Changing a nanobody against a bacterial YCII-related domain-containing protein

Target sequence: MPFMVLAYDGKDAEAPVRRQGARPAHFARVAPEAESGRLLIGGPLTDADGRMIGSMMVLDLPDEAAVHAWLADDPYVRQEVWKDISILPFQVAPLKYRPLSTG

Starting nanobody sequence: QVQLQESGGGLVQPGGSLRLSCAASGSISGIILMGWYRQAPGKQREQVATILSGGATIYADSVKGRFTISRDNAKNTVYLQMNSLKPEDTAVYYCNALSRVSPTRVTMSWGQGTQVTVSS

This is the structural model for those sequences.
Amino acid sequence: MPFMVLAYDGKDAEAPVRRQGARPAHFARVAPEAESGRLLIGGPLTDADGRMIGSMMVLDLPDEAAVHAWLADDPYVRQEVWKDISILPFQVAPLKYRPLSTG
Amino acid sequence: QVQLQESGGGLVQPGGSLRLSCAASGSISGIILMGWYRQAPGKQREQVATILSGGATIYADSVKGRFTISRDNAKNTVYLQMNSLKPEDTAVYYCNALSRVSPTRVTMSWGQGTQVTVSS
């Protein structure tokens, strides 16, 4: 069951530093989640100046309790990067999506 | 907002025991889960134990069989019973809570941490 997760970083001046410090561990954690299909798509949100201010992801998990457990183990939670998180049930429209170009 | 107050840390010999407490106050009706995390010097903070409001528990592999998380709903307090303590358990232990603040939004709250030192 897909869930859309919108996770915003803290608003304090140190929030970008916390994200930068936790980012290697976060990427290492979510890479196998993408391989397994538990993470369907995700990435950073940016403001108009290109600064990272949060994350958006779509998780394929059995229920919202599984989403809570998944979040509790993420480096961005452990390192106090994400402060405010929205979780909504999500349905993927039945379309032929192109894979994104990645480097 | 949820406020968290940890207590029970200290100095203990290898093989000893400690019991940590985390008392929650404030907007406690929305708490979905509470947990213990720890951070040793030079290491990243790691999940130790988590208890969901329904009573299900999660433990890190390194503490299974030695640590037990429990909750007293009447006191809004979560405990971490730590037995057979080892020097590698030395860390600052943090309590956290995931709380629902609206039908679609959750937020994290953290305590200030309590030091646990296991040394001869």

The target site spans a helical surface, including E64, H68, A69, A72, V77 and R78, the loop residues E80 and W82, and a strand from K83 to L88. The binder's CDR3 runs along that strand, while its CDR1 and framework meet the helical surface. Numbering is sequential along each chain, without an antibody scheme.

Every structure and every effect of a change here is computed, not measured. Each variant changes one binder residue in the incumbent, the best design so far.

1. Q: Is I to L at position 58 predicted to weaken binding? A: No, predicted binding is about unchanged. Either side chain at this CDR2 position only grazes the target's A69, so the swap probably has little to disturb. I58 stays.

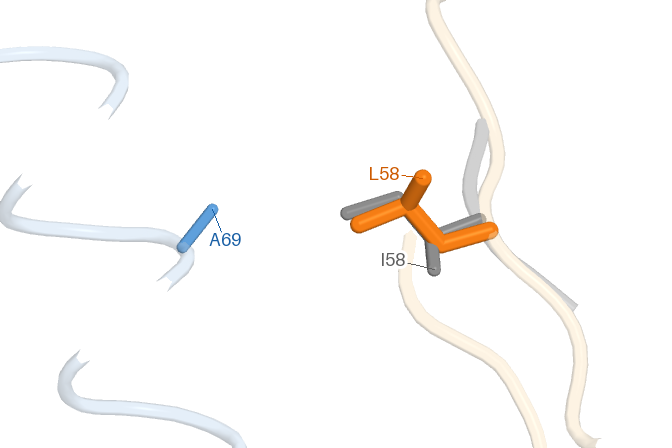
I to L at position 58 near the target's A69, with the old side chain gray, the new one orange and target residues blue. Here and below, any dashes link polar atoms that lie close in one sampled model; a bond that most other predictions lack is treated as absent in the text.

2. Q: Is R to Y at position 100 a predicted improvement or regression? A: A regression. R100, in CDR3, forms a salt bridge with the target's E64, which neutral tyrosine cannot reproduce. That loss may be the cause, but the variant has no reliable pose to inspect.

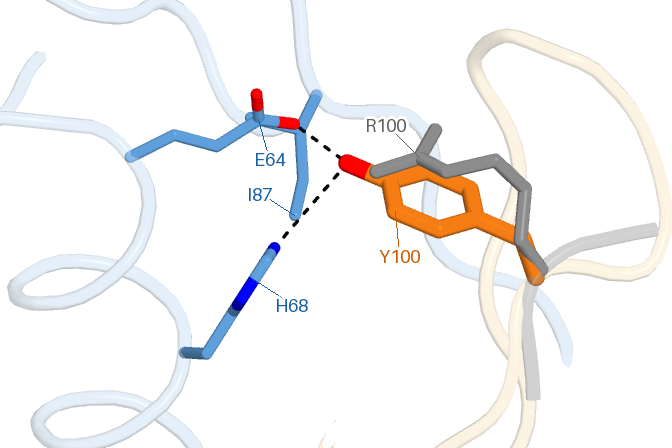
R to Y at position 100, with the target's E64, H68 and I87.

3. Q: True or false: T to F at position 104 changes predicted binding very little. A: True. This CDR3 residue keeps its backbone hydrogen bond to the target's I87 and its packing against L88. The ring also reaches the target's P89, without evident benefit, and T104 stays.

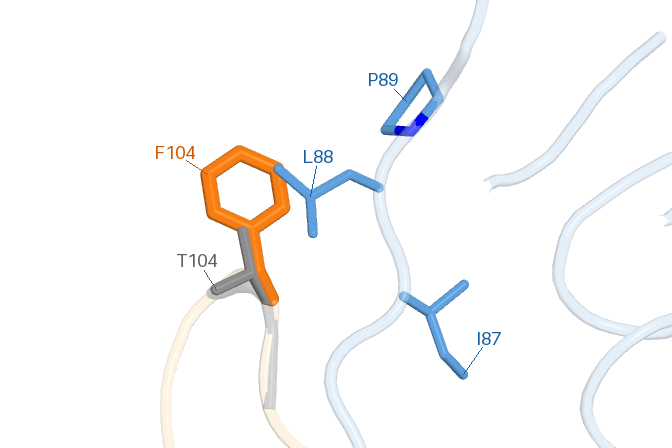
T to F at position 104, with the target's I87, L88 and P89.

4. Q: Is I to F at position 32 expected to improve, impair or maintain binding? A: It likely impairs it. I32, in CDR1, rests against the target's H68. A rigid ring may be too bulky there, though the variant's placement is too uncertain to tell.

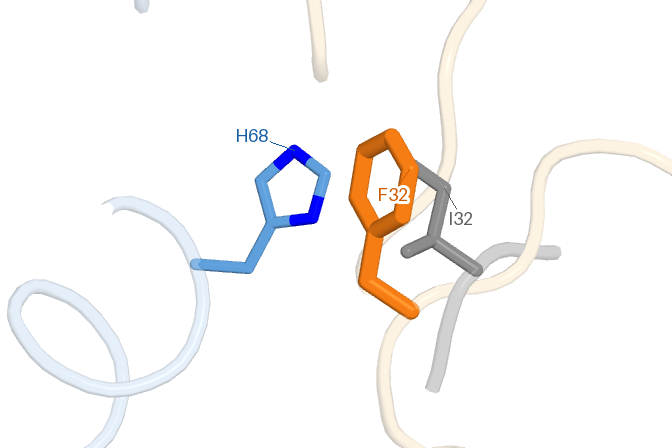
I to F at position 32, with the target's H68.

5. Q: Does T to D at position 104 make a weaker binder in prediction? A: Yes, weaker. Its own contacts persist, and the binder's T107 gains a hydrogen bond to the target's D84. However, the binder's R105 loses its salt bridge to D84, and V106 comes off the target's I87. The added negative charge may unsettle this stretch of CDR3.

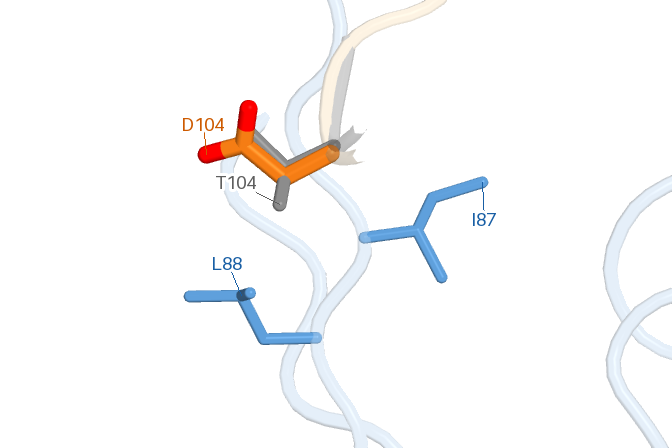
T to D at position 104, with the target's I87 and L88.

6. Q: In modelled binding, is R to E at position 100 a gain or a regression? A: A large regression. No dependable pose emerges, but replacing the salt bridge with an acid near the target's acidic E64 plausibly turns attraction into repulsion.

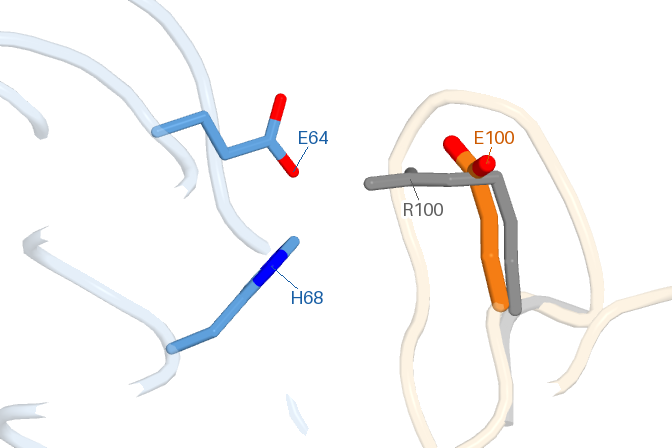
R to E at position 100, laid onto the earlier design's pose, with the target's E64 and H68.

7. Q: True or false: R to N at position 100 barely alters predicted binding. A: False; it deteriorates sharply, again without a trustworthy pose. Asparagine is short and neutral, so simply losing arginine's charge and reach toward the target's E64 appears costly. R100 stays.

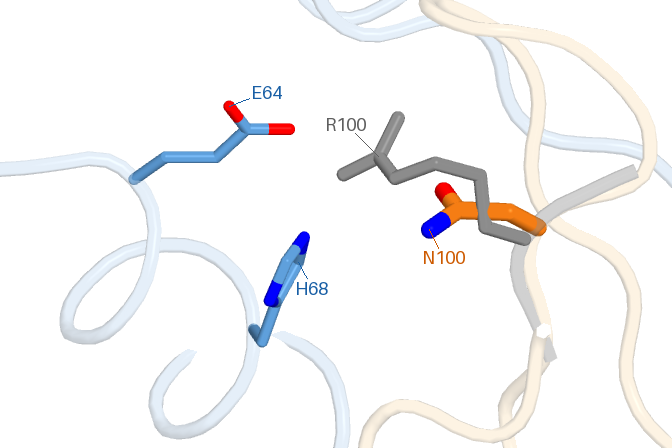
R to N at position 100, with the target's E64 and H68.

8. Q: Should L to F at position 52 improve, impair or maintain predicted binding? A: It likely improves it. L52, in CDR2, has no consistent target contact, whereas the longer ring settles on the target's A69, whose small nonpolar side chain plausibly suits it. The binder's T107 and M108 gain hydrogen bonds to the target's D84 and K83 respectively, while V106 leaves I87. This variant becomes the incumbent.

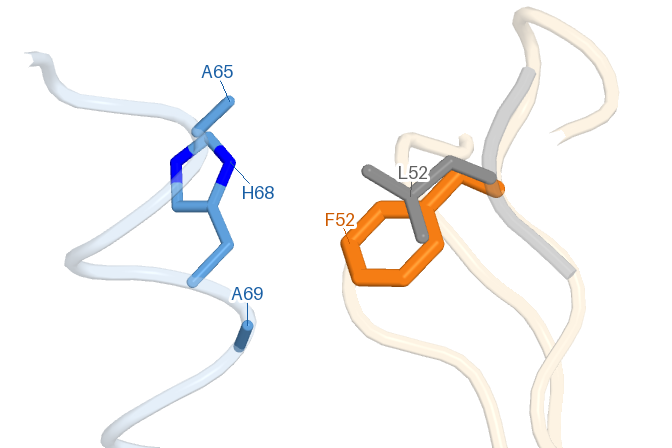
L to F at position 52, with the target's A65, H68 and A69.

9. Q: Is V to I at position 106 predicted to weaken binding? A: Yes. This CDR3 residue keeps its backbone bond and packing with the target's I85 and adds contact with I87. But the binder's L98 comes off the target's H68, and T107 loses hydrogen bonds to K83 and D84. The extra carbon may displace its neighbors.

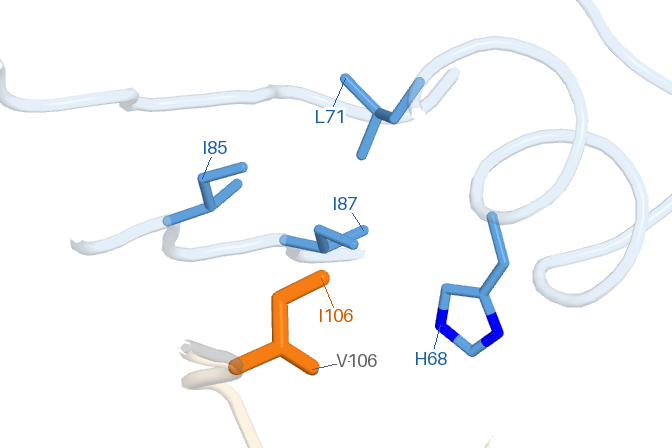
V to I at position 106, with the target's H68, L71, I85 and I87.

10. Q: Is L to R at position 33 a computed improvement or regression? A: A regression. L33, in CDR1, lies against the target's H68; arginine lies against A72 instead, and the binder's V106 now touches H68. The new charge finds no salt bridge, which may explain the cost.

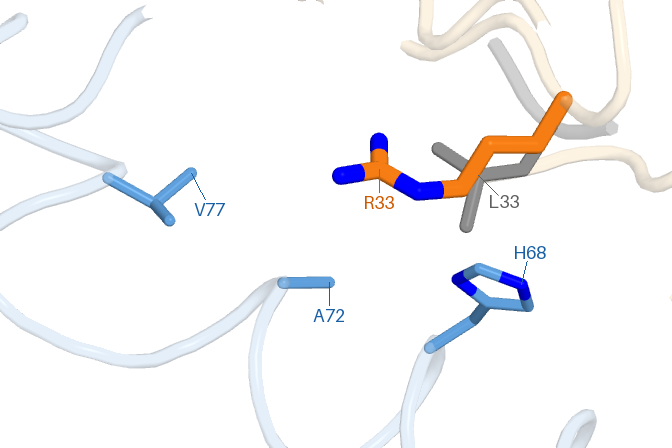
L to R at position 33, with the target's H68, A72 and V77.

11. Q: True or false: L to F at position 98 has little effect on predicted binding. A: False; it improves greatly. In CDR3, L98 touches only the target's H68, while the ring also reaches L71, A72 and V77. The binder's M108 gains packing on the target's I85. Better nonpolar fit may outweigh the hydrogen bonds lost at K83 and D84. F98 joins F52 in the incumbent.

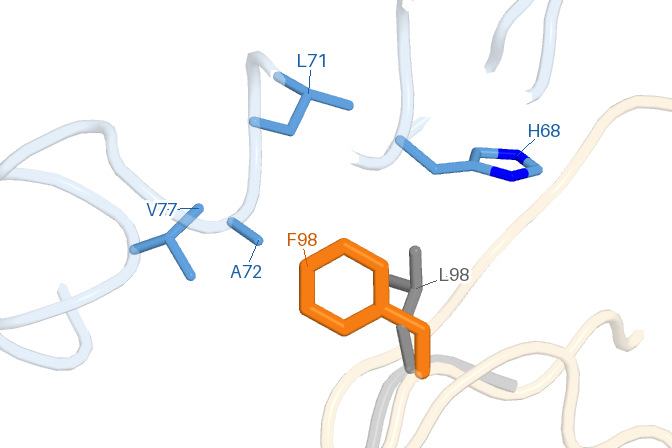
L to F at position 98, with the target's H68, L71, A72 and V77.

12. Q: Is T to R at position 104 expected to improve, impair or maintain binding? A: It likely maintains it. Contacts with the target's I87 and L88 survive, while the binder's R105 shifts its packing from S86 to D84. The bond to I87 uses only backbone atoms, which may explain why such different side chains fit. T104 stays.

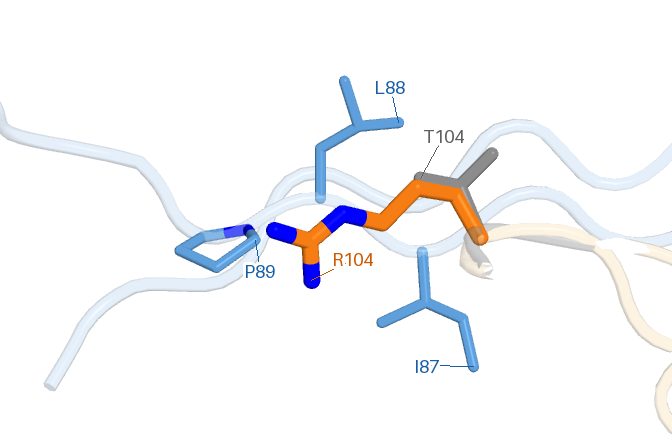
T to R at position 104, with the target's I87, L88 and P89.

13. Q: Does F to Y at position 52 weaken predicted binding? A: Yes, by a wide margin. Both rings sit on the target's A69, so the contacts do not explain the drop. One possibility is that the added hydroxyl is buried without a partner.

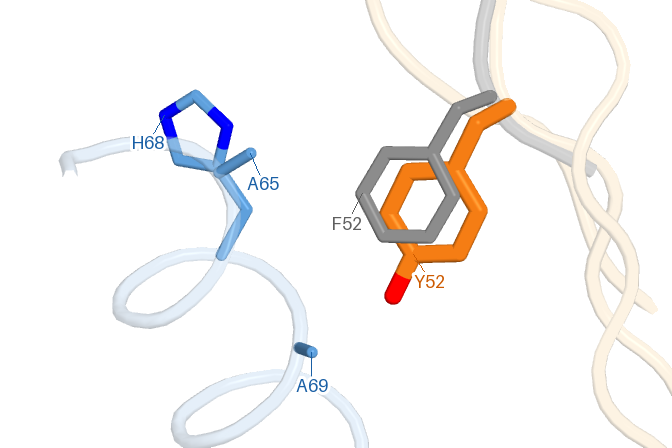
F to Y at position 52, with the target's A65, H68 and A69.

14. Q: In predicted binding, is M to I at position 108 an improvement or a regression? A: An improvement. Both CDR3 residues touch the target's V77 and bond to K83 backbone to backbone, though isoleucine gives up I85. The binder's F98 leaves the target's H68, and R105 shifts from S86 to D84. These contacts offer no clear reason, but branched isoleucine may favor a strand-like backbone. I108 enters the incumbent.

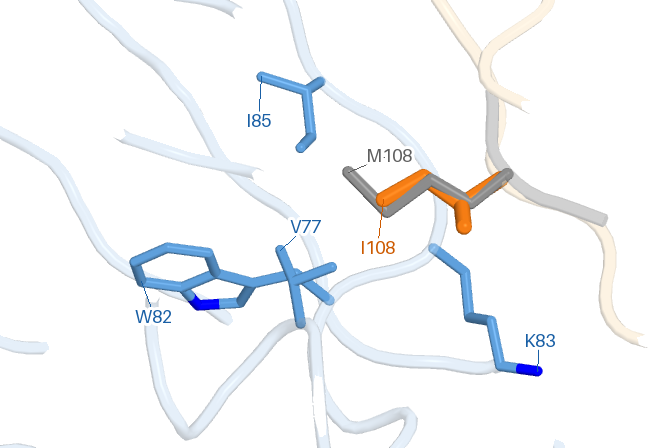
M to I at position 108, with the target's V77, W82, K83 and I85.

15. Q: True or false: F to W at position 52 leaves modelled binding much the same. A: True. Tryptophan keeps the contact with the target's A69 and adds H68, for no clear gain. Size alone therefore seems unlikely to be tyrosine's problem. F52 stays.

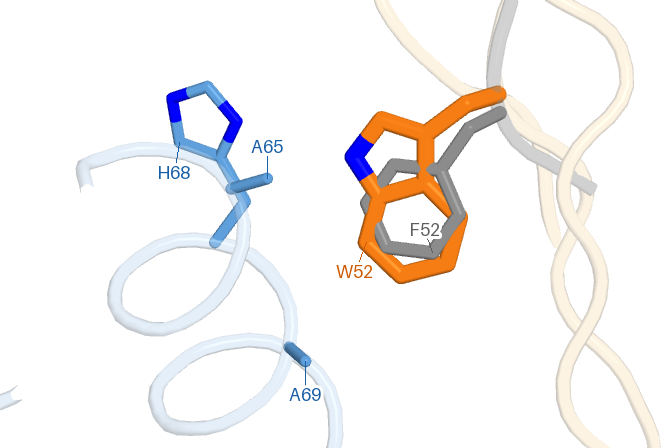
F to W at position 52, with the target's A65, H68 and A69.

16. Q: Should F to K at position 98 improve, impair or maintain computed binding? A: It likely impairs it severely. Lysine touches and hydrogen-bonds to the target's H68 but abandons L71, A72 and V77. The binder's F52 slides from A69 to H68, and its Q47 and W110 lose packing on D73 and R78 respectively. A charge beside this nonpolar patch is probably disruptive.

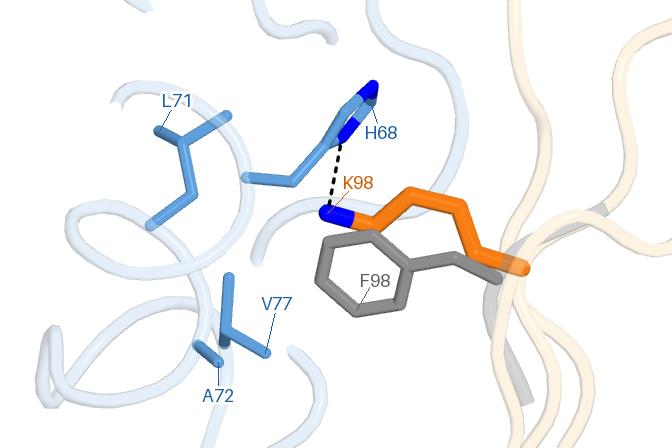
F to K at position 98, with the target's H68, L71, A72 and V77.

17. Q: Is F to S at position 98 predicted to weaken binding? A: No, predicted binding is about level, although serine makes no lasting target contact. The binder's F52 and V106 gain contact with the target's H68, and I58 with A69, perhaps compensating. The ring thus seems dispensable in this design, and its loss alone cannot explain the lysine result. F98 stays.

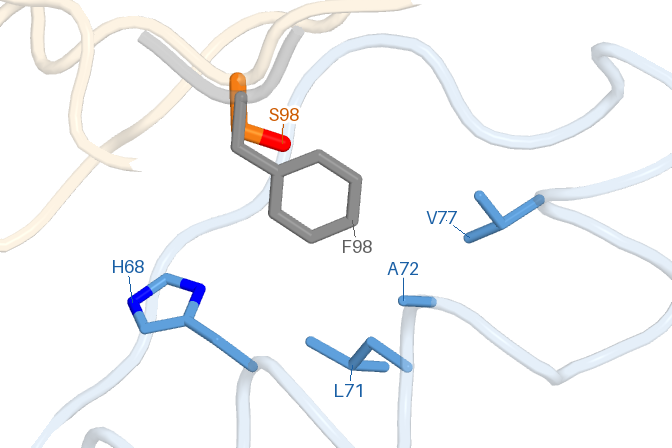
F to S at position 98, with the target's H68, L71, A72 and V77.

18. Q: Is I to Y at position 108 a predicted improvement or regression? A: A large regression. Tyrosine touches the target's V77, E80, W82 and I85 and hydrogen-bonds to the W82 backbone. Yet the backbone bond to K83 disappears, the binder's R105 and T107 lose packing on D84, and its Q47 leaves D73. The bulky ring may pry CDR3 from the strand. I108 stays.

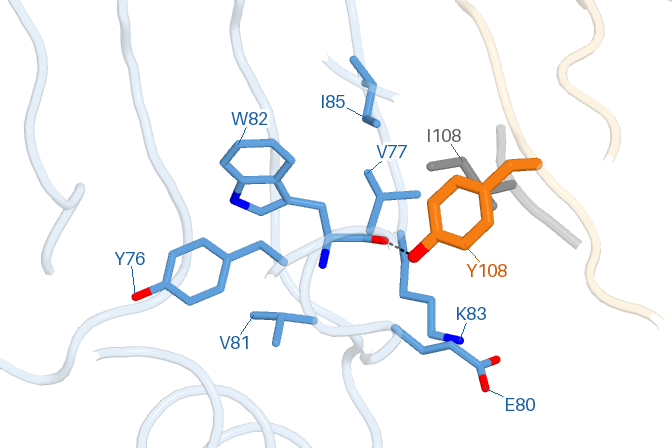
I to Y at position 108, with the target's V77, E80, W82, K83 and I85.

The best design carries L to F at position 52, L to F at position 98 and M to I at position 108. It has a confidently modelled interface and is predicted to bind far better than the start.

Final nanobody sequence: QVQLQESGGGLVQPGGSLRLSCAASGSISGIILMGWYRQAPGKQREQVATIFSGGATIYADSVKGRFTISRDNAKNTVYLQMNSLKPEDTAVYYCNAFSRVSPTRVTISWGQGTQVTVSS

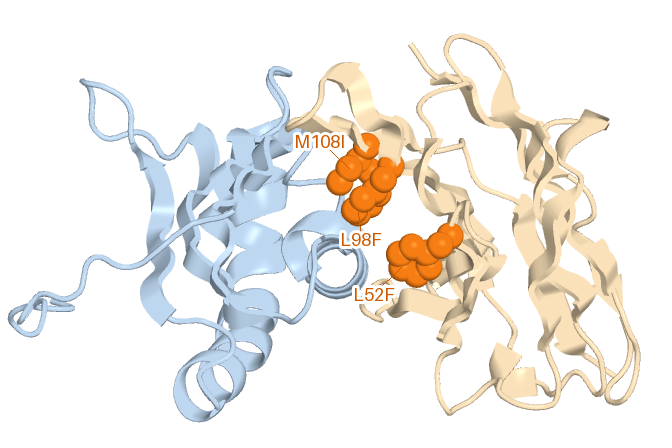
The whole final complex, with the target pale blue, the binder pale orange and side chains that differ from the start as orange spheres.

The predictions favor a CDR3 whose backbone pairs, through positions 104, 106 and 108, with the target's I87, I85 and K83. Compact branched side chains suit this stretch: valine over isoleucine at 106, and isoleucine over methionine or tyrosine at 108. Position 104 accepts threonine, phenylalanine or arginine, but aspartate is disfavored. The binder's R105 pairs with the target's D84, and its framework Y37, R45 and W110 hold the surface around A72, R78 and E80, though none of these was varied.

On the helical surface, the predictions favor arginine at binder position 100 facing the target's E64, aliphatic residues at 32 and 33 against H68, and phenylalanine or tryptophan at 52 over A69. At 98, phenylalanine beats leucine, and serine performs on par with phenylalanine in the final design. They argue against replacing R100, a ring at 32, a positive charge at 33 or 98, and tyrosine at 52. Extra contacts alone are a poor guide, especially when they cost the pairing along the target's strand.